Researcher: The target is 5-formyltetrahydrofolate cyclo-ligase from an unclassified Elusimicrobiota bacterium, an enzyme of folate metabolism. Its sequence is: MAKETGLKETIRRKLKSLRDSITEKERRLKSRLIKKNLFGLKEFKNANTVMFFVSFGSEIETINMIKKALGSKKKVVVPCVMKNPKRIIAVEITNPDTELDVSTYGILEPKNRTKEVLPGKIDLVLVPGLGFDSSGMRVGYGGGYYDLWLKNFSIEKRIGAGFDFQVISKIPAEENDLRLGKIVTDKRVIDCSTTERR
The starting binder is an 85-residue minibinder: MSEEEEEEREEVLEEMEVWEDWFVNQVESHLKFMRELLEEAKNNEDFDEEEEAEDVEIFIANIRDLIKSVELYIRAMREALRRLQ

A model of the two together, with the target as the first chain:
Amino acid sequence: MAKETGLKETIRRKLKSLRDSITEKERRLKSRLIKKNLFGLKEFKNANTVMFFVSFGSEIETINMIKKALGSKKKVVVPCVMKNPKRIIAVEITNPDTELDVSTYGILEPKNRTKEVLPGKIDLVLVPGLGFDSSGMRVGYGGGYYDLWLKNFSIEKRIGAGFDFQVISKIPAEENDLRLGKIVTDKRVIDCSTTERR
Amino acid sequence: MSEEEEEEREEVLEEMEVWEDWFVNQVESHLKFMRELLEEAKNNEDFDEEEEAEDVEIFIANIRDLIKSVELYIRAMREALRRLQ
């Protein structure tokens, strides 16, 4: 952990603190705006199988997004975290109210893992983070799970989702960091493929 | 000044730039979003009480966002100034 990661740590801490400070009412309102922007994307409308993270703590709320996607006849997959080796698998769900249970990490995961879906069958991946920049860089939670997972997907399938205040000017890039194709917030959609490097 | 003190000073200045740029971006994003919301409201021929109430909540939430952005910016600058002394 070099001194460059010290800047990432500061970004994580301050943006998480800000996210934790918003009210439940604000979180729900902003999440509805994010849902509107996400569902308005052409690539989302055309996607048959979409991966959603299941919200944890003060994250954007995703359960209602999952329910809407299922109601629109999309196949929905959600992450299940594995330890040995460290990785994510994607598992299809059809009812988030009955098919999820709390894992050892304190997040909701599928109770039944028999409906694993391989990465090649997933059209779009919604990606969480504590911070994002307009070039598509992301600051995650420090575990590296999504960095490994995203290697399975071309950049255009990688959609970051967060509150607009989580977007900063520049996140320090590391050798193995993978870019996002777009970022969806409560205020806008950022197309990271058209952002010039500076 | 030692090499470590020079490195700490450079880190602090870099962090100040990050939060200054972030704050400017938040103000710009806020203004752009609010102008777009106002334009949609002006051009909407179909008026709905539910849409009006939601628009009010959006305006309030965005003002609160701006306030929080100012507060974070102030805190980041105060922390940086303490580290530079």
């Amino acid at each position: 952990m070099a001194k460059e990661t010290g800047l990432k740590e500061t970004i994580r801490r301050k943006l998480k603190s800000l996210r934790d400070s918003i009210t439940e009412k604000e979180r729900r309102l902003k999440s509805r705006l994010i849902k509107k922007n996400l569902f308005g994307l052409k690539e989302f409308k055309n996607a048959n199988t979409v991966m959603f993270f299941v919200s944890f703590g003060s994250e954007i709320e995703t359960i209602n997004m999952i329910k809407k996607a299922l109601g629109s006849k999309k196949k929905v997959v959600v992450p299940c975290v594995m330890k040995n080796p460290k990785r994510i698998i994607a598992v299809e769900i059809t009812n988030p109210d009955t098919e999820l249970d709390v894992s050892t990490y304190g997040i909701l995961e599928p109770k039944n893992r028999t409906k694993e879906v391989l990465p090649g069958k997933i059209d779009l991946v919604l990606v969480p983070g504590l911070g994002f920049d307009s070039s598509g860089m992301r600051v995650g939670y420090g575990g590296g799970y999504y960095d490994l997972w995203l290697k399975n997907f071309s950049i255009e399938k990688r959609i970051g989702a967060g509150f607009d205040f989580q977007v900063i000017s520049k996140i320090p890039a590391e050798e193995n960091d993978l870019r996002l194709g777009k970022i969806v917030t409560d205020k806008r959609v950022i197309d990271c493929s058209t952002t010039e490097r500076r | 000044m030692s090499e470590e003190e020079e490195e700490e000073r450079e880190e602090v200045l870099e962090e100040m730039e990050v939060w200054e740029d972030w704050f400017v971006n938040q103000v710009e994003s806020h203004l752009k979003f609010m102008r777009e919301l106002l334009e949609e409201a002006k051009n909407n021929e179909d008026f709905d009480e539910e849409e009006e109430a939601e628009d009010v909540e959006i305006f309030i939430a965005n003002i609160r966002d701006l306030i929080k952005s100012v507060e974070l910016y102030i805190r980041a600058m105060r922390e940086a100034l303490r580290r530079l002394q």
Which part of the target does it face?

Modeller: Mostly the target's helical stretch from Gly6 to Leu33, plus a second patch at Asp164 to Lys170 and Asp186 to Arg188. The site mixes greasy residues (Leu7, Ile11, Leu18, Phe165, Ile168) with many positive ones (Lys14, Lys25, Lys30, Lys187). Two binder helices cover it. Every structure and effect discussed here is a model's computed estimate, plausible but not tested by experiment.

Researcher: The first round makes three replacements in the binder: Trp22→Leu + Glu57→Val + Lys68→Ser. Trp22 packs against the target's Leu18 and Ile168 and hydrogen-bonds to the backbone of Phe165. Glu57 forms a salt bridge with Lys25, and Lys68 covers Leu18 while pairing with Glu26. What happens?

Modeller: The variant is far inferior by the score, so the starting design remains the incumbent. The model finds no trustworthy placement for it, which leaves no new contacts to read. Probably the loss of a large aromatic and two charged partners together is too much, but the round cannot say which matters most.

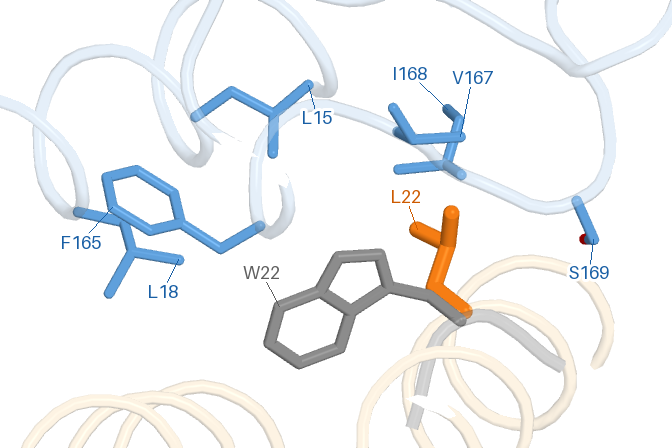
Trp22→Leu near the target's Leu18, Phe165 and Ile168; old side chain gray, new one orange, target residues blue. Dashes in these pictures mark polar contacts in a single prediction; the text follows the consensus of the predictions, so the two can differ.

Researcher: Next, Gln26→Ile + Leu72→Ser. Gln26, in the first helix, hydrogen-bonds to the backbone of the target's Asp164 and lies against Phe165. Leu72, in the second, packs on Lys14 and Leu18.

Modeller: Predicted affinity decreases sharply, and the incumbent stays. Again the pose is too uncertain to interpret. Isoleucine cannot replace a side-chain hydrogen bond, and serine offers little greasy surface, so either change could plausibly hurt.

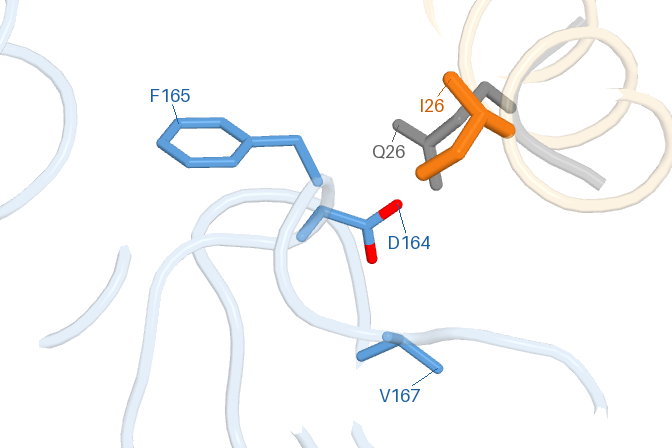
Gln26→Ile beside the target's Asp164, Phe165 and Val167.

Researcher: What about Lys68→Phe + Leu72→Met? Lys68 still touches Leu18 and pairs with Glu26 on the target; Leu72 still sits on Lys14 and Leu18.

Modeller: This pair underperforms in silico, by a clear but not extreme margin, and is not carried forward. Phe68 makes only glancing contact with Leu18 and Glu26, while Met72 keeps Lys14 but loses Leu18. A likely factor is charge: phenylalanine cannot form a salt bridge with Glu26.

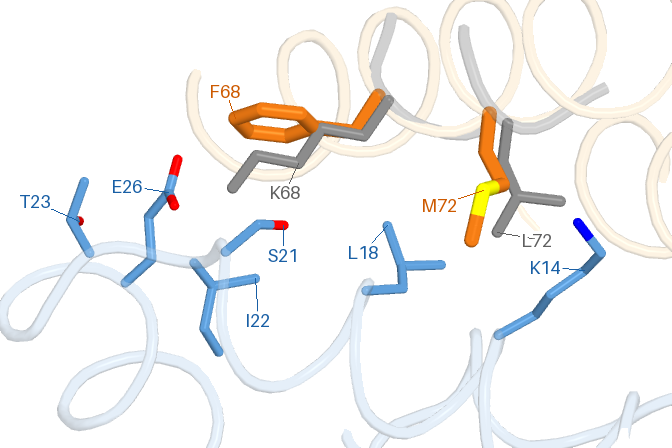
Lys68→Phe and Leu72→Met near the target's Lys14, Leu18 and Glu26.

Researcher: The following round returns to Gln26, with its links to the target's Asp164 and Phe165: Gln26→Thr + Glu79→Val. Glu79, near the end of the second helix, forms a salt bridge with Lys14.

Modeller: It is predicted to be strongly deleterious, so the incumbent is unchanged. No reliable pose emerges. Threonine is polar but shorter than glutamine, and valine has no charge for Lys14; the round does not separate the two effects.

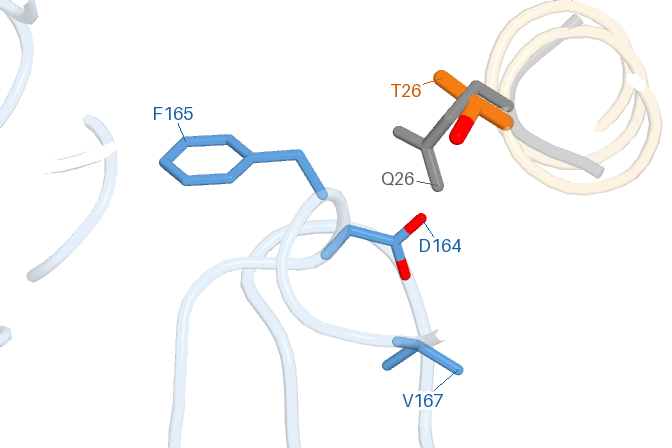
Gln26→Thr beside the target's Asp164, Phe165 and Val167.

Researcher: Would a larger polar residue suit position 26? The replacements are Gln26→Tyr + Ile58→Asp. Ile58 packs between the target's Leu29 and Leu33.

Modeller: The variant falls far behind in the prediction and is dropped. Its placement is also unreliable. Putting a charged aspartate against two leucines is a probable problem, although Tyr26 may contribute as well.

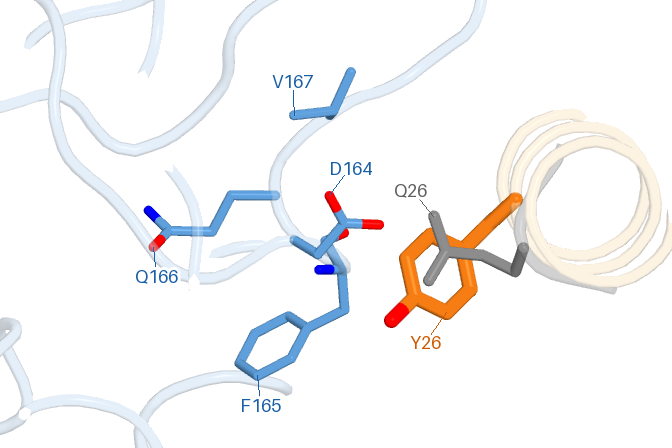
Gln26→Tyr near the target's Asp164, Phe165 and Val167.

Researcher: Now Phe33→Pro + Leu72→Ile. Phe33 lies on the target's Lys187, and Leu72 on Lys14 and Leu18.

Modeller: By the score this version is inferior, and the incumbent holds. Pro33 only grazes Lys187; Ile72 keeps Leu18 but leaves Lys14. New polar links appear, including Glu15 with Lys14 and His30 with Lys187, yet Trp22 loses Leu18 and Trp19 loses Ile11. Proline tends to disturb a helix, which may explain the wider shifts.

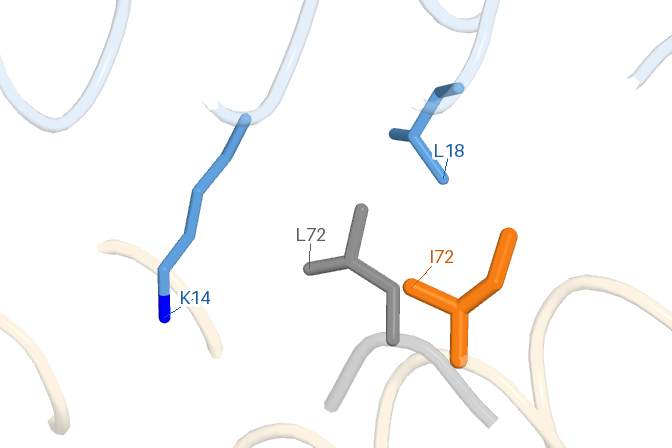
Leu72→Ile near the target's Lys14 and Leu18.

Researcher: Then Ala61→Ser + Glu79→Tyr. Ala61 makes only slight contact with the target's Leu29 and Lys30, while Glu79 has its salt bridge with Lys14.

Modeller: The pair is predicted to be neutral, so the incumbent is kept. Ser61 gains a hydrogen bond to Lys30, and Tyr79 has no lasting contact with the target. One gain may offset one loss, or both may count for little.

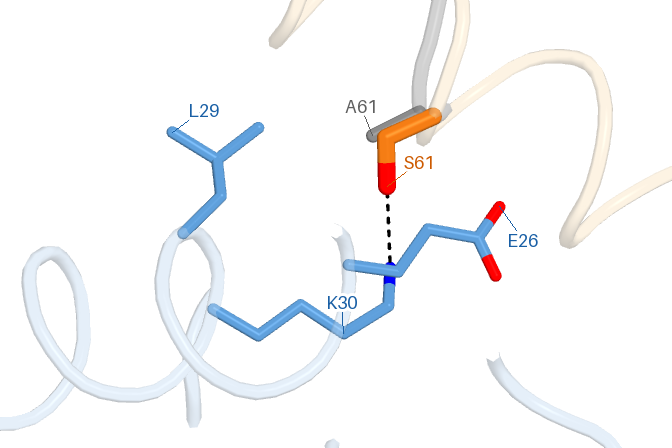
Ala61→Ser near the target's Glu26, Leu29 and Lys30.

Researcher: Phe33→His + Leu72→Arg is next. The old residues are the phenylalanine on the target's Lys187 and the leucine on Lys14 and Leu18.

Modeller: In silico it underperforms by a wide margin and goes no further. The model gives no dependable pose. Arginine at 72 would bring positive charge towards Lys14, a plausible source of repulsion, but His33 cannot be excluded as a cause.

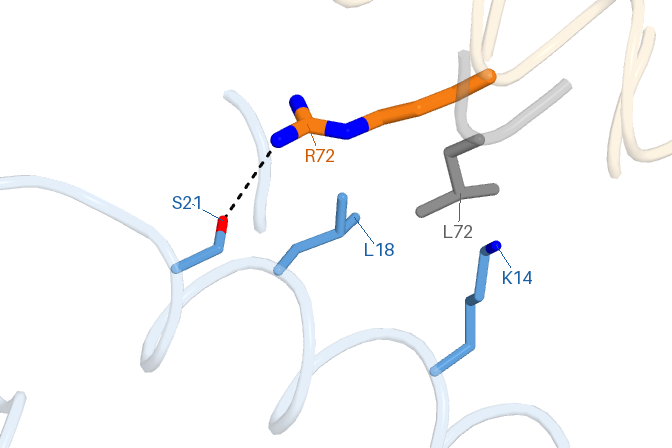
Leu72→Arg near the target's Lys14, Leu18 and Ser21.

Researcher: A single replacement now: Glu11→Arg. Glu11 sits early in the first helix and packs against the target's Lys3.

Modeller: Predicted affinity increases, and the variant becomes the incumbent. Oddly, Arg11 has no steady contact with the target, so the interface does not explain the gain. One possibility is that a positive charge relieves repulsion within the binder's very acidic first helix.

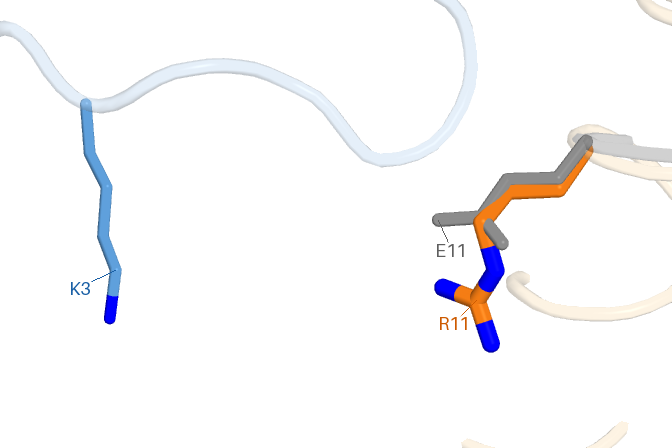
Glu11→Arg near the target's Lys3.

Researcher: On that incumbent, Lys68→Arg + Ala76→Thr. Lys68 touches the target's Leu18 and pairs with Glu26; Ala76 just brushes Lys14.

Modeller: This round comes out ahead in the prediction, so both replacements are carried forward. Arg68 keeps Leu18 and the salt bridge with Glu26, and adds Ile22. Thr76 packs on Lys14 and hydrogen-bonds to it. Val18 and Trp19 also gain contact with Ile168, though Leu72 lets go of Leu18. The likely benefit is a retained charge plus an added polar group, with credit shared between them.

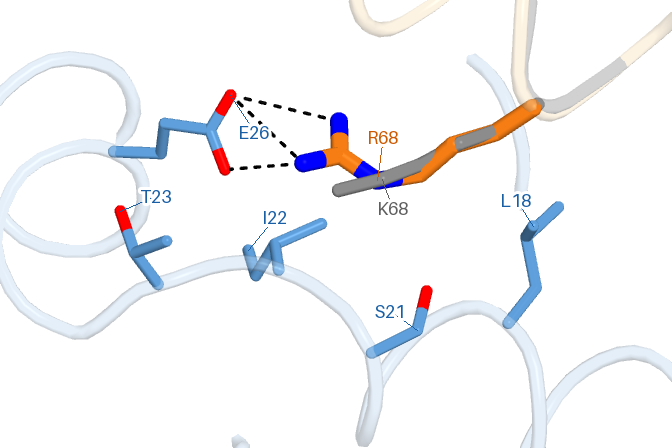
Lys68→Arg near the target's Leu18, Ile22 and Glu26.

Researcher: Next comes Val18→Glu + Arg68→Asn. Val18 packs on the target's Ile168, and its own backbone hydrogen-bonds to Ser169. Arg68 has the contacts just described.

Modeller: The result is inferior by the score, and the incumbent stands. Glu18 does well on paper, still touching Ile168 and hydrogen-bonding to Ser169 and the backbone of Lys170. Asn68, however, keeps only Leu18. Losing the positive charge opposite Glu26 is a reasonable explanation, though not an isolated one.

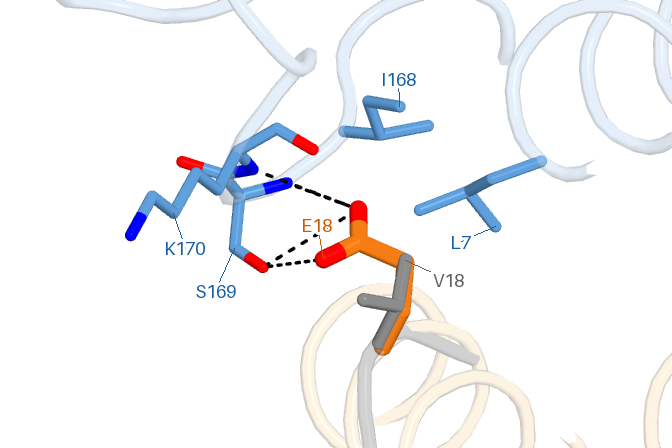
Val18→Glu near the target's Ile168, Ser169 and Lys170.

Researcher: Ala61→Glu + Leu72→Asn follows. Ala61 lightly touches the target's Glu26, Leu29 and Lys30; Leu72 now packs on Lys14 alone.

Modeller: It is predicted to be highly deleterious and is not kept. Glu61 reaches Leu29 but sits near Glu26, where like charges should repel. Asn72 moves to Leu18, and Val18 gives up both Ile168 and Ser169. The repulsion is a likely contributor, with the share due to Asn72 unknown.

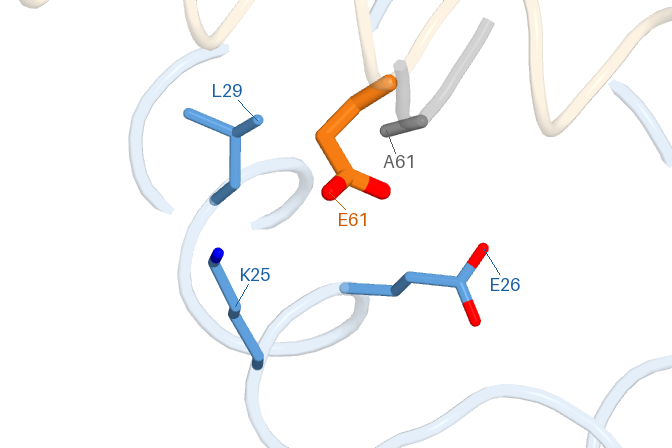
Ala61→Glu near the target's Lys25, Glu26 and Leu29.

Researcher: Three together: Asn25→Asp + Ser29→Ile + Ser69→Asn. Asn25 has marginal contact with the target's Ser169, Ser29 hydrogen-bonds to Asp164, and Ser69 has no steady contact.

Modeller: The trio outperforms the incumbent in silico and replaces it. Ile29 packs on Asp164, Lys187 and Arg188, whereas Asp25 and Asn69 touch the target only lightly. Gln26 now hydrogen-bonds to Asp164's side chain too. The larger surface of Ile29 is the most visible change, but the round does not prove that it earns the gain.

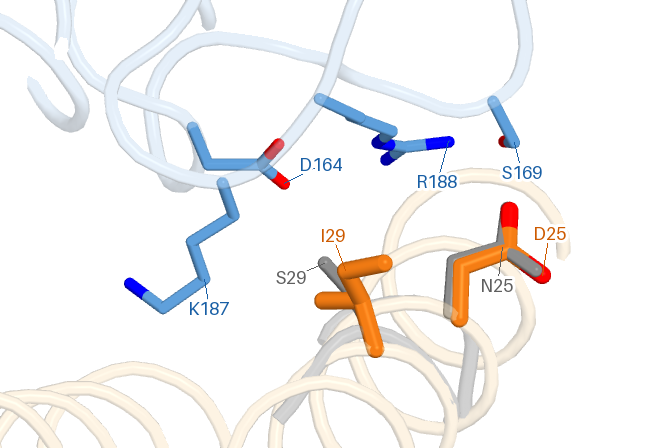
Ser29→Ile and Asn25→Asp near the target's Asp164, Ser169, Lys187 and Arg188.

Researcher: Does more bulk at 29 help? The round is Asp25→Glu + Ile29→Phe + Ala61→Pro. Ile29 has the three contacts just named, Asp25 is marginal at the target's Ser169, and Ala61 brushes Glu26 and Lys30.

Modeller: Predicted affinity drops heavily, so the incumbent remains. Phe29 covers the same three residues, Glu25 packs on Ser169 and Pro61 on Leu29, so direct contact is not what is missing. Gln26 does lose Asp164 and Phe165. Proline inside the second helix is a plausible culprit, but not a proven one.

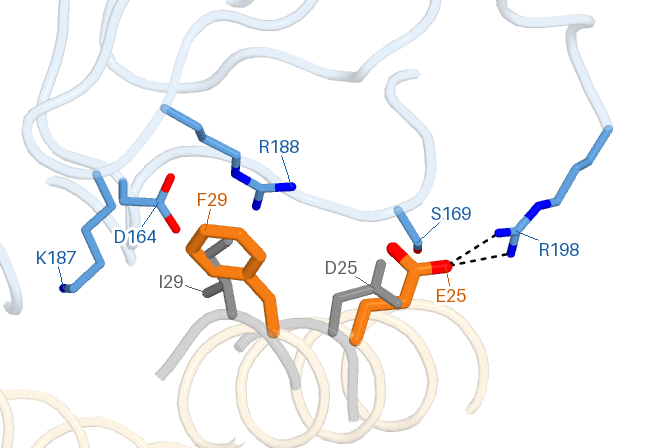
Ile29→Phe and Asp25→Glu near the target's Asp164, Ser169, Lys187 and Arg188.

Researcher: Now three tyrosines: Ala61→Tyr + Thr76→Tyr + Glu79→Tyr. Ala61 is marginal, while Thr76 hydrogen-bonds to the target's Lys14 and Glu79 pairs with it.

Modeller: The variant is vastly inferior by the score and is set aside. Tyr61 packs on Lys25, Glu26 and Leu29, and Tyr76 on Lys14, but Tyr79 finds no steady partner. Lys14 thus loses a hydrogen bond and a salt bridge, and the extra bulk may also fit poorly.

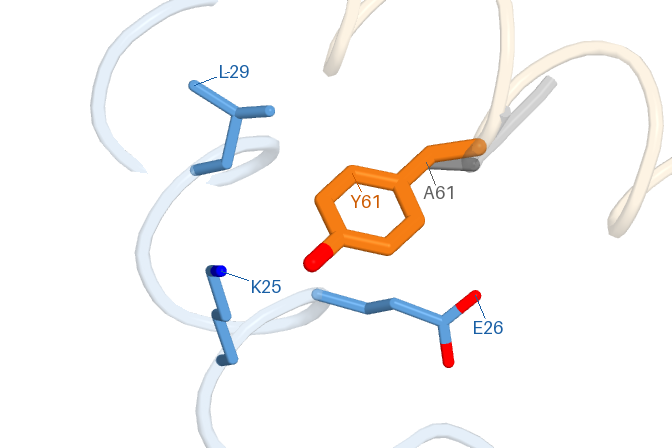
Ala61→Tyr near the target's Lys25, Glu26 and Leu29.

Researcher: A small one: Glu15→Asp. Glu15 packs on the target's Leu7.

Modeller: The prediction calls it neutral, and the incumbent is retained. Asp15 still packs on Leu7. The two acids carry the same charge and differ little in size, which fits the flat result.

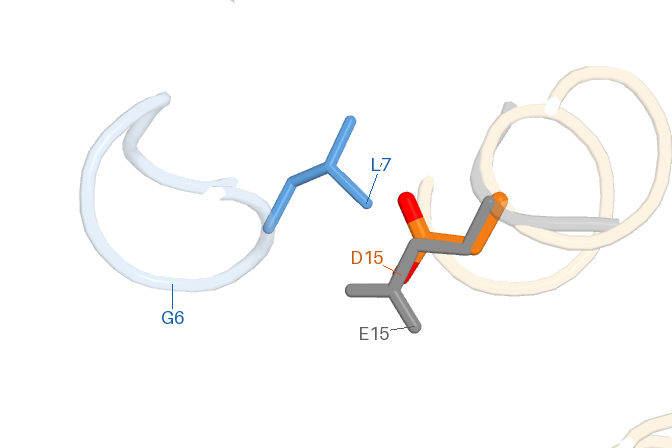
Glu15→Asp near the target's Gly6 and Leu7.

Researcher: And Glu28→Asn, where the glutamate has no steady contact with the target?

Modeller: Predicted affinity is essentially unchanged, so nothing is carried forward. Asn28 has no steady contact either. His30 picks up Lys187 and Arg68 regains Leu18, without a visible benefit. The position probably faces away from the interface.

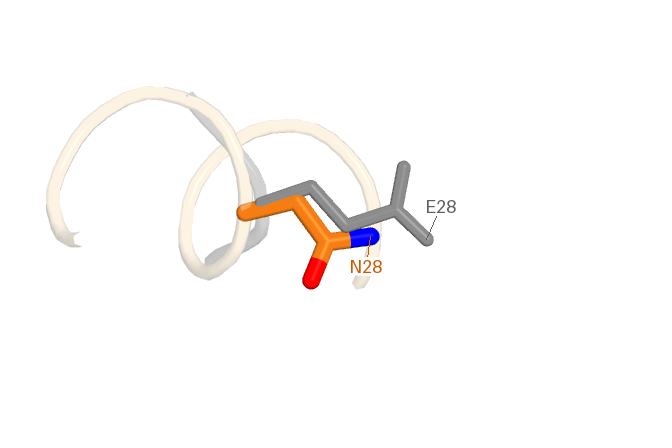
Glu28→Asn, with no target residue close enough to be drawn.

Researcher: Finally, Trp22→Ile alone. Trp22 still packs on the target's Leu18 and Ile168 and hydrogen-bonds to the backbone of Phe165.

Modeller: It comes out far behind in the prediction, and the incumbent stays. Ile22 keeps only Ile168; Val18 also loses Ile168 and Ser169. Isoleucine is smaller and has no side-chain group for hydrogen bonding, which likely explains much of the drop.

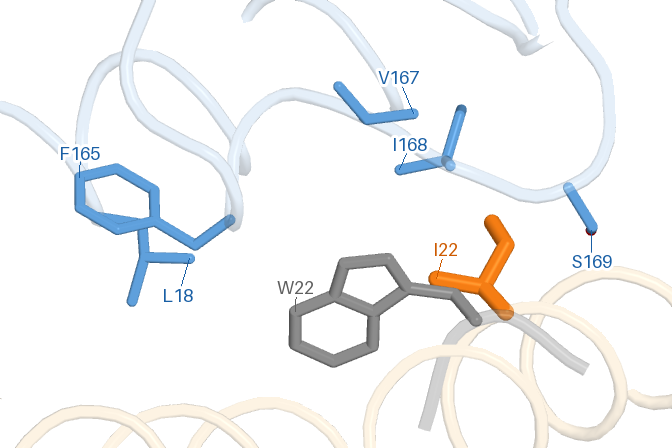
Trp22→Ile near the target's Leu18, Phe165 and Ile168.

Researcher: So which design finishes best?

Modeller: The one from the Asn25→Asp + Ser29→Ile + Ser69→Asn round, which also carries Glu11→Arg, Lys68→Arg and Ala76→Thr. It is predicted to be far superior to the start.
Final sequence: MSEEEEEERERVLEEMEVWEDWFVDQVEIHLKFMRELLEEAKNNEDFDEEEEAEDVEIFIANIRDLIRNVELYIRTMREALRRLQ

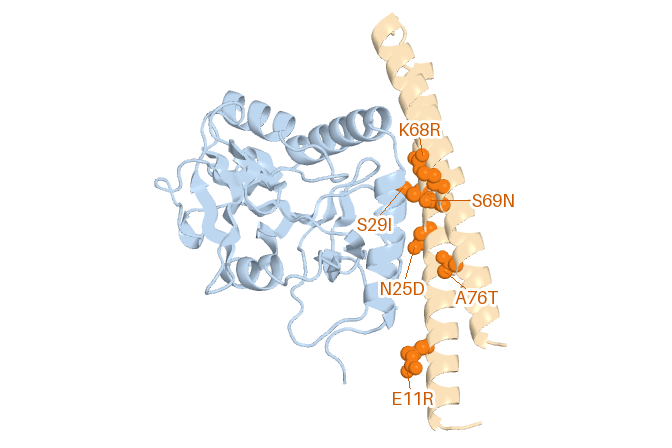
The whole final complex, target pale blue and binder pale orange, with the side chains that differ from the start as orange spheres.

Researcher: What does this target want from a binder?

Modeller: The predictions favor a large aromatic at 22, set against Leu18 and Ile168 and able to hydrogen-bond to Phe165's backbone; this is the clearest lesson, since isoleucine alone fails there. They also favor glutamine at 26 for Asp164 and Phe165. Isoleucine, threonine and tyrosine all fare badly there, though always beside another replacement.

In the second helix, position 68 seems to want a long, positive side chain near Glu26, arginine being the best seen. Leucine at 72 is the safest choice beside Lys14 and Leu18, as every round that changes it loses, but never in isolation. Ile58 suits the greasy Leu29 and Leu33. Threonine at 76 appears useful against Lys14, while Glu79's salt bridge with that lysine looks less critical, because one round without it is neutral.

At 29, isoleucine belongs to a winning set; phenylalanine belongs to a losing one that also includes a proline. Position 61 is best left small: serine is tolerated, while glutamate, tyrosine and proline all appear in poor rounds. Arginine at 11 helps for reasons the contacts do not show, and 15 and 28 tolerate the mild changes tried.

What to avoid, then, is shrinking Trp22, placing negative charge near Glu26 or positive charge near Lys14, and putting proline within either helix. All but the first of these cautions rest on combined replacements, so they are worth testing singly.